Biochemist: The target is the plastocyanin-like domain of outer membrane protein H.8 from Neisseria meningitidis serogroup B.

Target sequence: GNCAATVESNDNMQFNTKDIQVSKACKEFTITLKHTGTQPKASMGHNLVIAKAEDMDGVFKDGVGAADTDYVKPDDARVVAHTKLIGGGEEASLTLDPAKLADGEYKFACTFPGHGALMNGKVTLVD

Starting nanobody, numbered sequentially like the target: QVQLVESGGGLVQPGGSLRLSCAASGITYSYVIMGWYRQAPGKQRELVARSISEDLTVYADSVKGRFTISRDNDKSTVYLQMNSLKPEDTAVYYCNILELNLAEESVRGSWGQGTQVTVSS

Modelled complex:
């Protein structure tokens, strides 16, 4: 099956989906995040960060002080994968092993300070 | 429309202090993120401080320990206390407010016109 997905984000603090489907059949899965807006990274930056639903609040809190690492705490064991932070007109990718999603319920979110309240969704492992 | 009025900028010697204020009117959403950004000549606008809630703040590394953001939600006002000012802090400082409506999944952002801070000997 297809082992890649594209997710868009914008100047209205939205992702264009609430669910990213990741195929179990893939040895490696790639998610590309695009920022379709025009605002700079410093004011409307977005990333895409994957962690278990139960861990995401801690990932947010620990990321607010981590500007130099894209608002993700360095070596955060709860984070499966994340993109770098991007501004309008930019894109970035992450790769992950779908097997790492099998042990729970996973979510994706933007960890730019304050964005996670609107910018989140689920990651669904599918056949 | 949200209107933002910044004040408190000016000329100050190195080591001095300034307190910036940003008063907002027309706020209609209850979940509000408030912050300060700055832009020096020839540089991109950068985050200085952001108050996500009363208990959760973010600072740029270059200002930690010297600047303090605070907010008065009853007055819809955000402040930036700037101590131990350095020439490198010279910039136009901009107030930014994001209003979030979680039920409608929408956001409304506003910027002030900026206030000049100049730190020179």
């Amino acid at each position: 099956g297809n082992c890649a997905a594209t997710v868009e984000s914008n100047d209205n603090m939205q992702f264009n989906t609430k669910d990213i489907q990741v195929s179990k059949a893939c040895k490696e899965f790639t998610i590309t995040l695009k920022h379709t807006g025009t605002q700079p990274k410093a004011s409307m930056g977005h990333n895409l960060v994957i962690a278990k639903a139960e861990d995401m609040d801690g990932v947010f809190k620990d990321g607010v002080g981590a500007a130099d690492t894209d608002y993700v705490k360095p070596d955060d064991a709860r984070v499966v994968a994340h993109t770098k932070l991007i501004g309008g007109g930019e894109e970035a990718s992450l790769t992950l092993d779908p097997a790492k999603l099998a042990d729970g319920e996973y979510k994706f979110a933007c960890t730019f300070p304050g964005h996670g309240a609107l910018m989140n969704g689920k990651v669904t492992l599918v056949d | 429309q949200v209107q933002l009025v910044e004040s408190g900028g000016g000329l100050v010697q190195p080591g001095g202090s300034l307190r910036l204020s940003c008063a907002a009117s027309g706020i209609t959403y209850s979940y509000v993120i408030m912050g300060w950004y700055r832009q020096a000549p020839g540089k991109q606008r950068e985050l200085v401080a952001r108050s996500i809630s009363e208990d959760l703040t973010v600072y740029a590394d270059s200002v930690k320990g010297r600047f303090t953001i605070s907010r008065d939600n009853d007055k819809s006002t955000v402040y930036l206390q700037m101590n131990s000012l350095k020439p490198e802090d010279t910039a136009v400082y901009y107030c930014n407010i994001l209003e979030l409506n979680l039920a409608e999944e929408s956001v409304r952002g506003s910027w002030g016109q900026g206030t000049q801070v100049t730190v020179s000997s």

Structural biologist: All the structures and binding outcomes we discuss are computed, not measured.

Biochemist: The first variant is V107A, in the binder's CDR3. How does it fare?

Structural biologist: Predicted affinity decreases. Valine packs against the target's loop residues N12 and M13, whereas alanine only grazes N12 and L118. Removing two methyl groups probably leaves too little side chain to cover that patch, so the starting design remains the current lead.

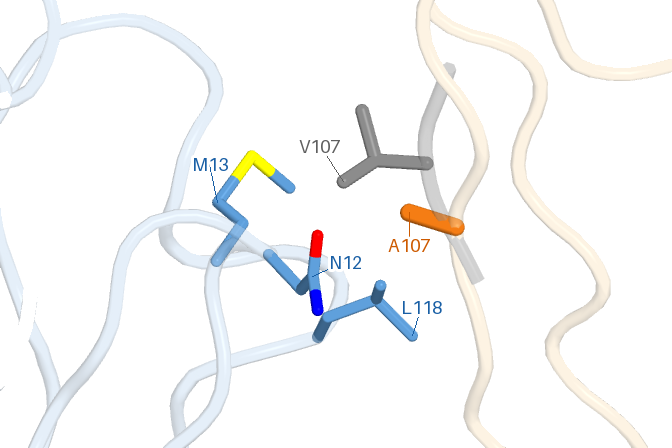
V107A beside target N12, M13 and L118, with the old side chain in gray, the new one in orange and the target's residues in blue. Dashes in these pictures mark polar contacts in a single prediction; some don't hold up in repeat predictions, and the text doesn't count them.

Biochemist: What about E105R, in the same loop?

Structural biologist: It comes out behind in the prediction. The glutamate forms a salt bridge with the target's K18, and arginine would bring a positive charge near that lysine. Repulsion is a plausible cause, but the variant has no reliably placed complex, so its contacts are uncertain.

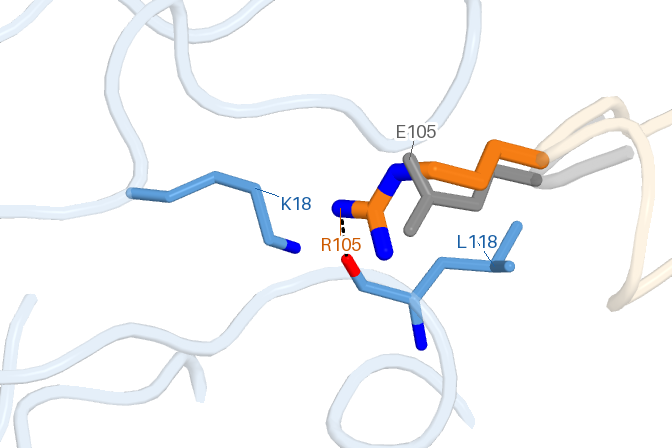
E105R with target K18 and L118.

Biochemist: And T57G, in CDR2?

Structural biologist: Predicted affinity is essentially unchanged. Threonine has no consistent contact with the target, and glycine merely brushes the target's V64. There seems to be little for this side chain to contribute, and the current lead keeps its threonine.

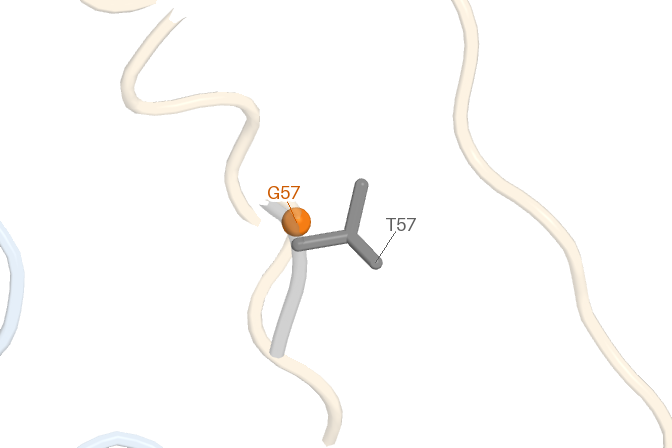
T57G, with no target residue near enough to be drawn.

Biochemist: What happens with I52V and V58A together, both in CDR2?

Structural biologist: Predicted affinity rises sharply, and this variant becomes the current lead. Each side chain shrinks yet keeps its partners: position 52 still lies against the target's P113 and G114, and position 58 against its V64 and P113. Elsewhere, the binder's L56 gains packing on target K61, and the binder's framework K64 makes a hydrogen bond to the backbone of target G65.

Less bulk may let CDR2 settle closer, bringing neighboring residues within reach. Because the substitutions come together, neither can take the credit alone.

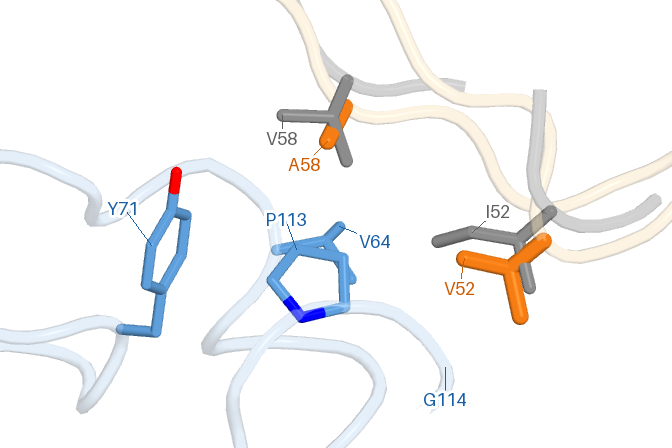
I52V and V58A with target V64, Y71, P113 and G114.

Biochemist: With those two carried forward, what does E105G do?

Structural biologist: It comes out about level in the prediction, so the current lead stands. The salt bridge to target K18 disappears, and glycine only skims the target's Q14 and L118. Apparently the bridge is dispensable, perhaps because charged groups give up favorable interactions with water when they pair.

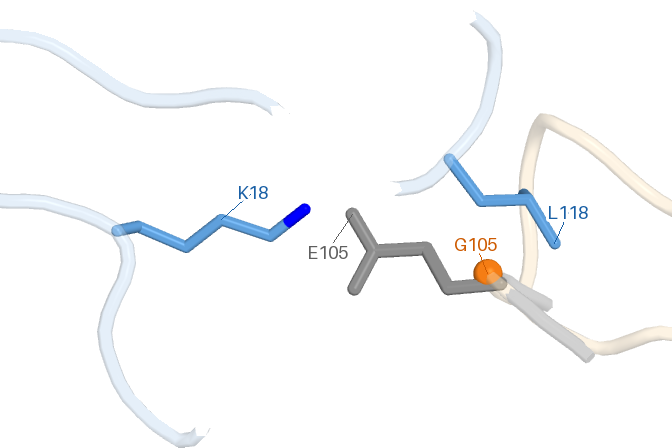
E105G with target K18 and L118.

Biochemist: Suppose E105G is combined with V107A?

Structural biologist: Predicted affinity falls. The bridge to target K18 is gone again, and the valine's packing on target N12 and M13 gives way to faint contact with M13 and L118. The binder's framework Y37 gains a hydrogen bond to the backbone of target S43, without rescuing the variant. Since E105G alone makes little difference, the loss of valine is the likelier cause.

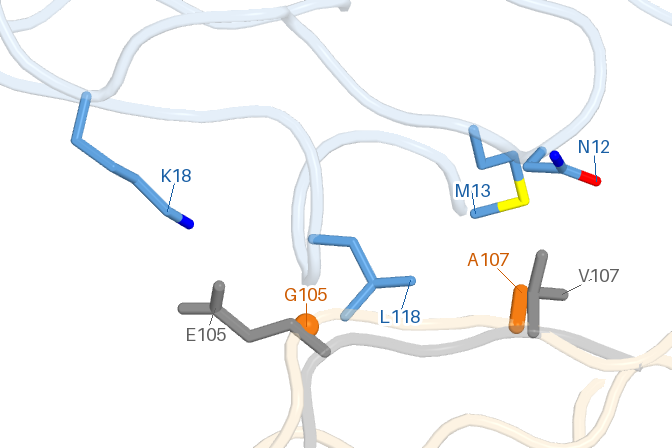
E105G and V107A with target N12, M13, K18 and L118.

Biochemist: How about L56Y with T57W, two aromatic side chains in CDR2?

Structural biologist: The pair comes out behind in the prediction. Tyrosine rests on the target's K61 and V64, as leucine does, and tryptophan hardly reaches V64, much like threonine. The added bulk finds no new partners.

The binder's framework does gain contacts: Y37 hydrogen-bonds to the backbone of target S43, Q44 packs on target P40, and L47 forms a backbone hydrogen bond with target A42. In CDR3, however, L102 loses its packing on target L118, and V107 on target N12. The rings may shift the whole binder at CDR3's expense, though I cannot separate their effects.

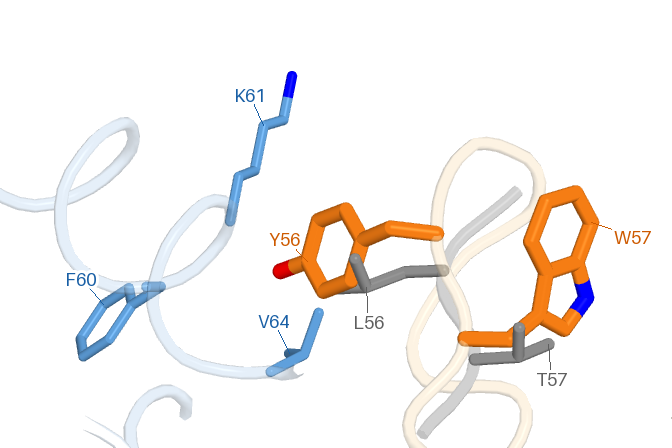
L56Y and T57W with target F60, K61 and V64.

Biochemist: And A58W on its own?

Structural biologist: Predicted affinity decreases steeply. Tryptophan keeps alanine's packing on target V64 and P113, reaches Y71 and hydrogen-bonds to the backbone of V64. The binder's Y37, Q44 and L47 also pick up contacts with target S43, P40 and F112, respectively.

But the binder's R50 stops packing on target P113, and its K64 loses the hydrogen bond to target G65. My reading is that the large ring wedges this part of the interface apart. A residue can make more contacts of its own while spoiling those of its neighbors.

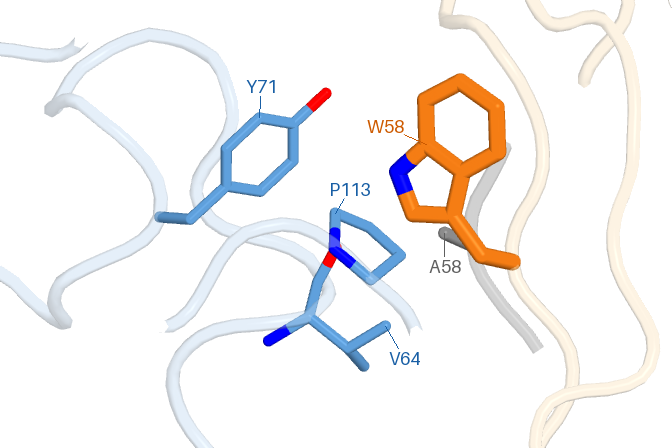
A58W with target V64, Y71 and P113.

Biochemist: What does the prediction make of L56I, which swaps leucine for its isomer?

Structural biologist: Predicted affinity falls. Leucine spans the target's helical residues K61 and V64, while isoleucine holds only V64. Isoleucine branches closer to the backbone, which probably keeps it from reaching the nonpolar stem of the lysine. Shape seems to matter here even at equal size, and leucine stays.

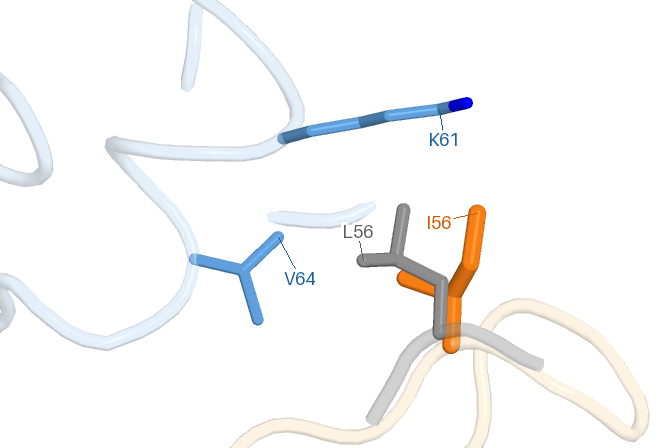
L56I with target K61 and V64.

Biochemist: In CDR1, what is the effect of Y31R?

Structural biologist: There is no appreciable change in predicted affinity. Tyrosine lies against the target's A117, and arginine makes only glancing contact with it. That packing seems to contribute little, but arginine offers no advantage, so the current lead keeps tyrosine.

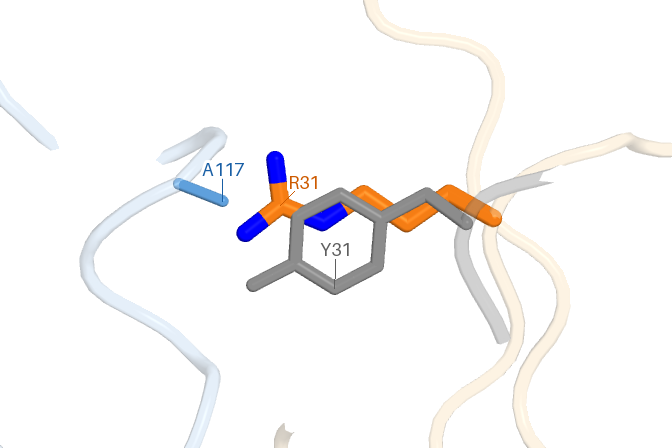
Y31R with target A117.

Biochemist: Back in CDR3, how do N101R and E105T do together?

Structural biologist: They come out behind in the prediction. Position 101 only grazes the target's L118 with either side chain. Threonine at 105 trades the salt bridge for slight contact with target Q14, K18 and L118, while the binder's Y37, Q44 and L47 gain contacts with target S43, P40 and F112.

Glycine removes the same bridge at no evident cost, so that loss is an insufficient explanation. The added positive charge or threonine's effect on loop shape might matter, but the contacts do not settle it.

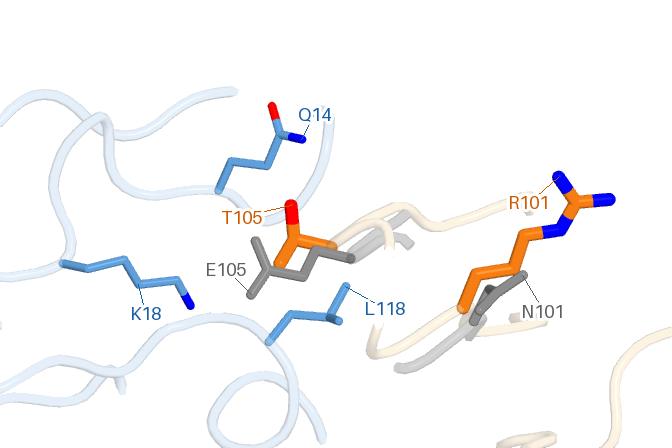
N101R and E105T with target Q14, K18 and L118.

Biochemist: What about R50F, at the start of CDR2?

Structural biologist: Predicted affinity decreases. Arginine both packs on the target's P113 and donates a hydrogen bond to its backbone. Phenylalanine packs on target F112 and P113 but cannot supply that bond. The binder's V52 also loses its packing on target G114, and its A58 on target P113. Although the patch is largely nonpolar, it has a backbone carbonyl to satisfy, and arginine probably anchors CDR2 through it.

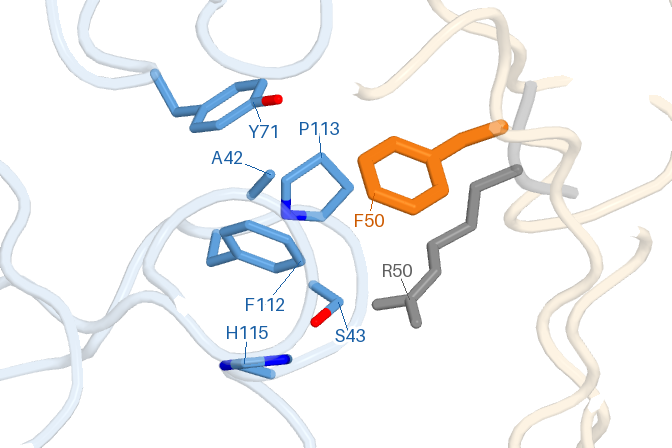
R50F with target A42, S43, Y71, F112, P113 and H115.

Biochemist: How does S106Q with V107A compare?

Structural biologist: It is roughly even with the current lead in the prediction and is not carried forward. Glutamine, like serine, just brushes the target's L118. Alanine gives up the packing on target N12 and M13, retaining light contact with M13 and L118. Meanwhile, the binder's L98 packs on M13, and its Y37 bonds to the backbone of target S43. L98 may partly stand in for the valine, which suggests that the cost of V107A depends on its surroundings.

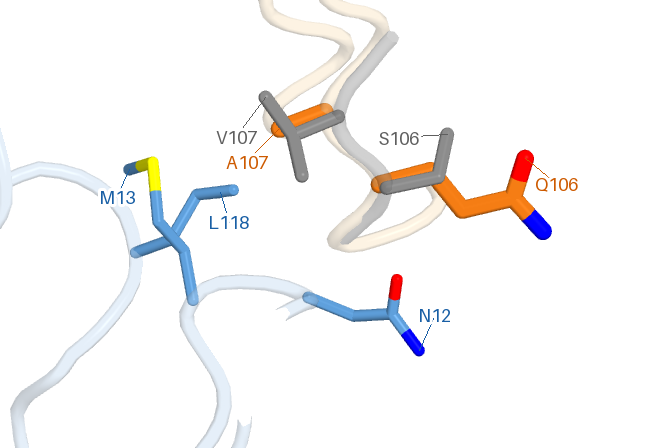
S106Q and V107A with target N12, M13 and L118.

Biochemist: What does G109Q do, toward the end of CDR3?

Structural biologist: Predicted affinity increases, making this the current lead. Glycine has no stable contact, and glutamine only lightly touches the target's Q39 and M44. In the binder's framework, Y37 gains the hydrogen bond to the backbone of target S43, Q44 packs on target P40, and L47 bonds backbone to backbone with target A42.

Replacing a flexible glycine may steady the loop and help the framework seat itself. Yet the same framework contacts appear with L56Y and T57W, where predicted affinity falls, so they do not fully explain the gain.

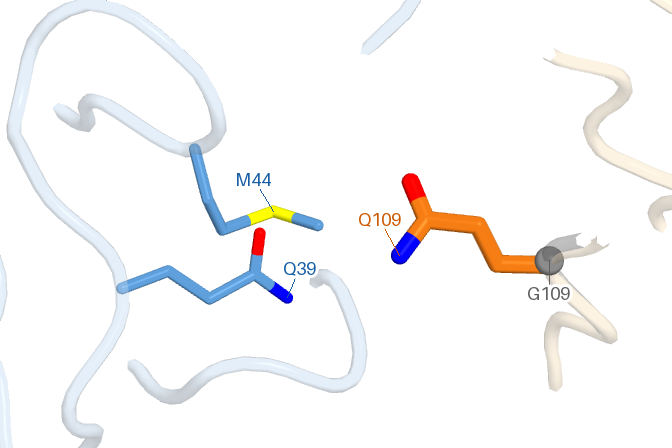
G109Q with target Q39 and M44.

Biochemist: On that background, what about Y29D in CDR1 together with V107A?

Structural biologist: Predicted affinity holds about steady, and the current lead stays. Position 29 has no lasting target contact before or after. Valine at 107 packs on target N12, M13 and L118, whereas alanine keeps M13 and uses its backbone to hydrogen-bond with N12.

The binder's S106, Q109 and W111 gain packing on target Q14, M44 and S43, respectively, while the three framework contacts that accompany G109Q disappear. These gains and losses may roughly cancel.

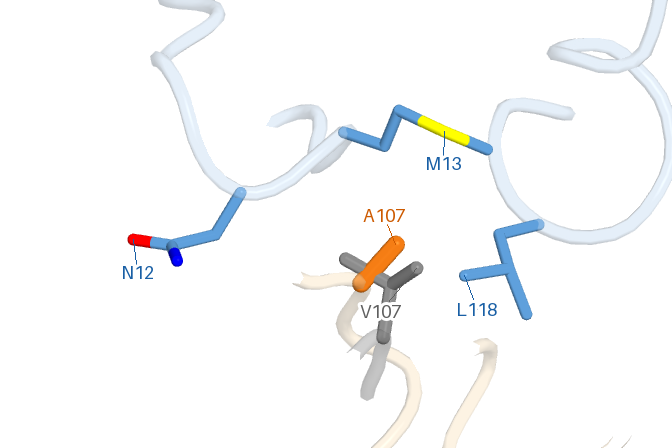
V107A with target N12, M13 and L118.

Biochemist: Which design is best overall?

Structural biologist: The one carrying I52V, V58A and G109Q. It comes out far ahead of the starting design in the prediction, and its interface is modelled with confidence.

Final sequence: QVQLVESGGGLVQPGGSLRLSCAASGITYSYVIMGWYRQAPGKQRELVARSVSEDLTAYADSVKGRFTISRDNDKSTVYLQMNSLKPEDTAVYYCNILELNLAEESVRQSWGQGTQVTVSS

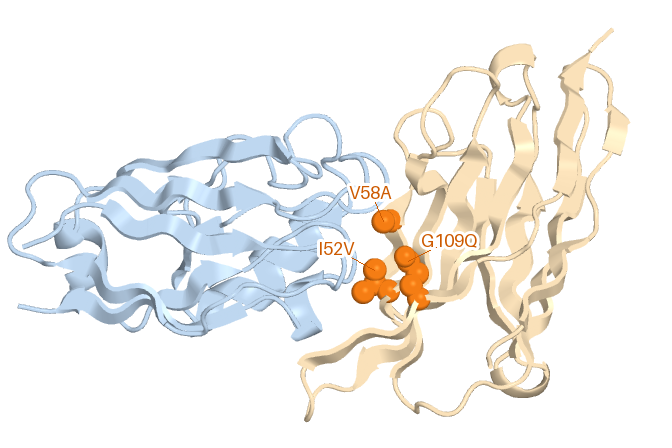
The whole final complex, with the target in pale blue, the binder in pale orange and the side chains that differ from the start as orange spheres.

Biochemist: So what does this target want from a binder?

Structural biologist: The predictions favor a close-fitting CDR2 over the target's V64, P113 and G114. On the binder, that means arginine at 50 to bond with the target's backbone, the compact pairing of valine at 52 and alanine at 58, and leucine at 56 to reach both target K61 and V64.

In CDR3, they favor valine at 107 against target N12 and M13, although some combinations tolerate alanine, and glutamine over glycine at 109. The binder's L98, L100 and L102 cover target M13, A117 and L118, and its framework meets target P40, A42 and S43, but no substitution tests those binder positions directly.

The predictions show some freedom at binder position 31, and glycine is tolerated at 57 or 105. They argue against arginine at 105, phenylalanine at 50, isoleucine at 56, paired aromatics at 56 and 57 and, above all, tryptophan at 58.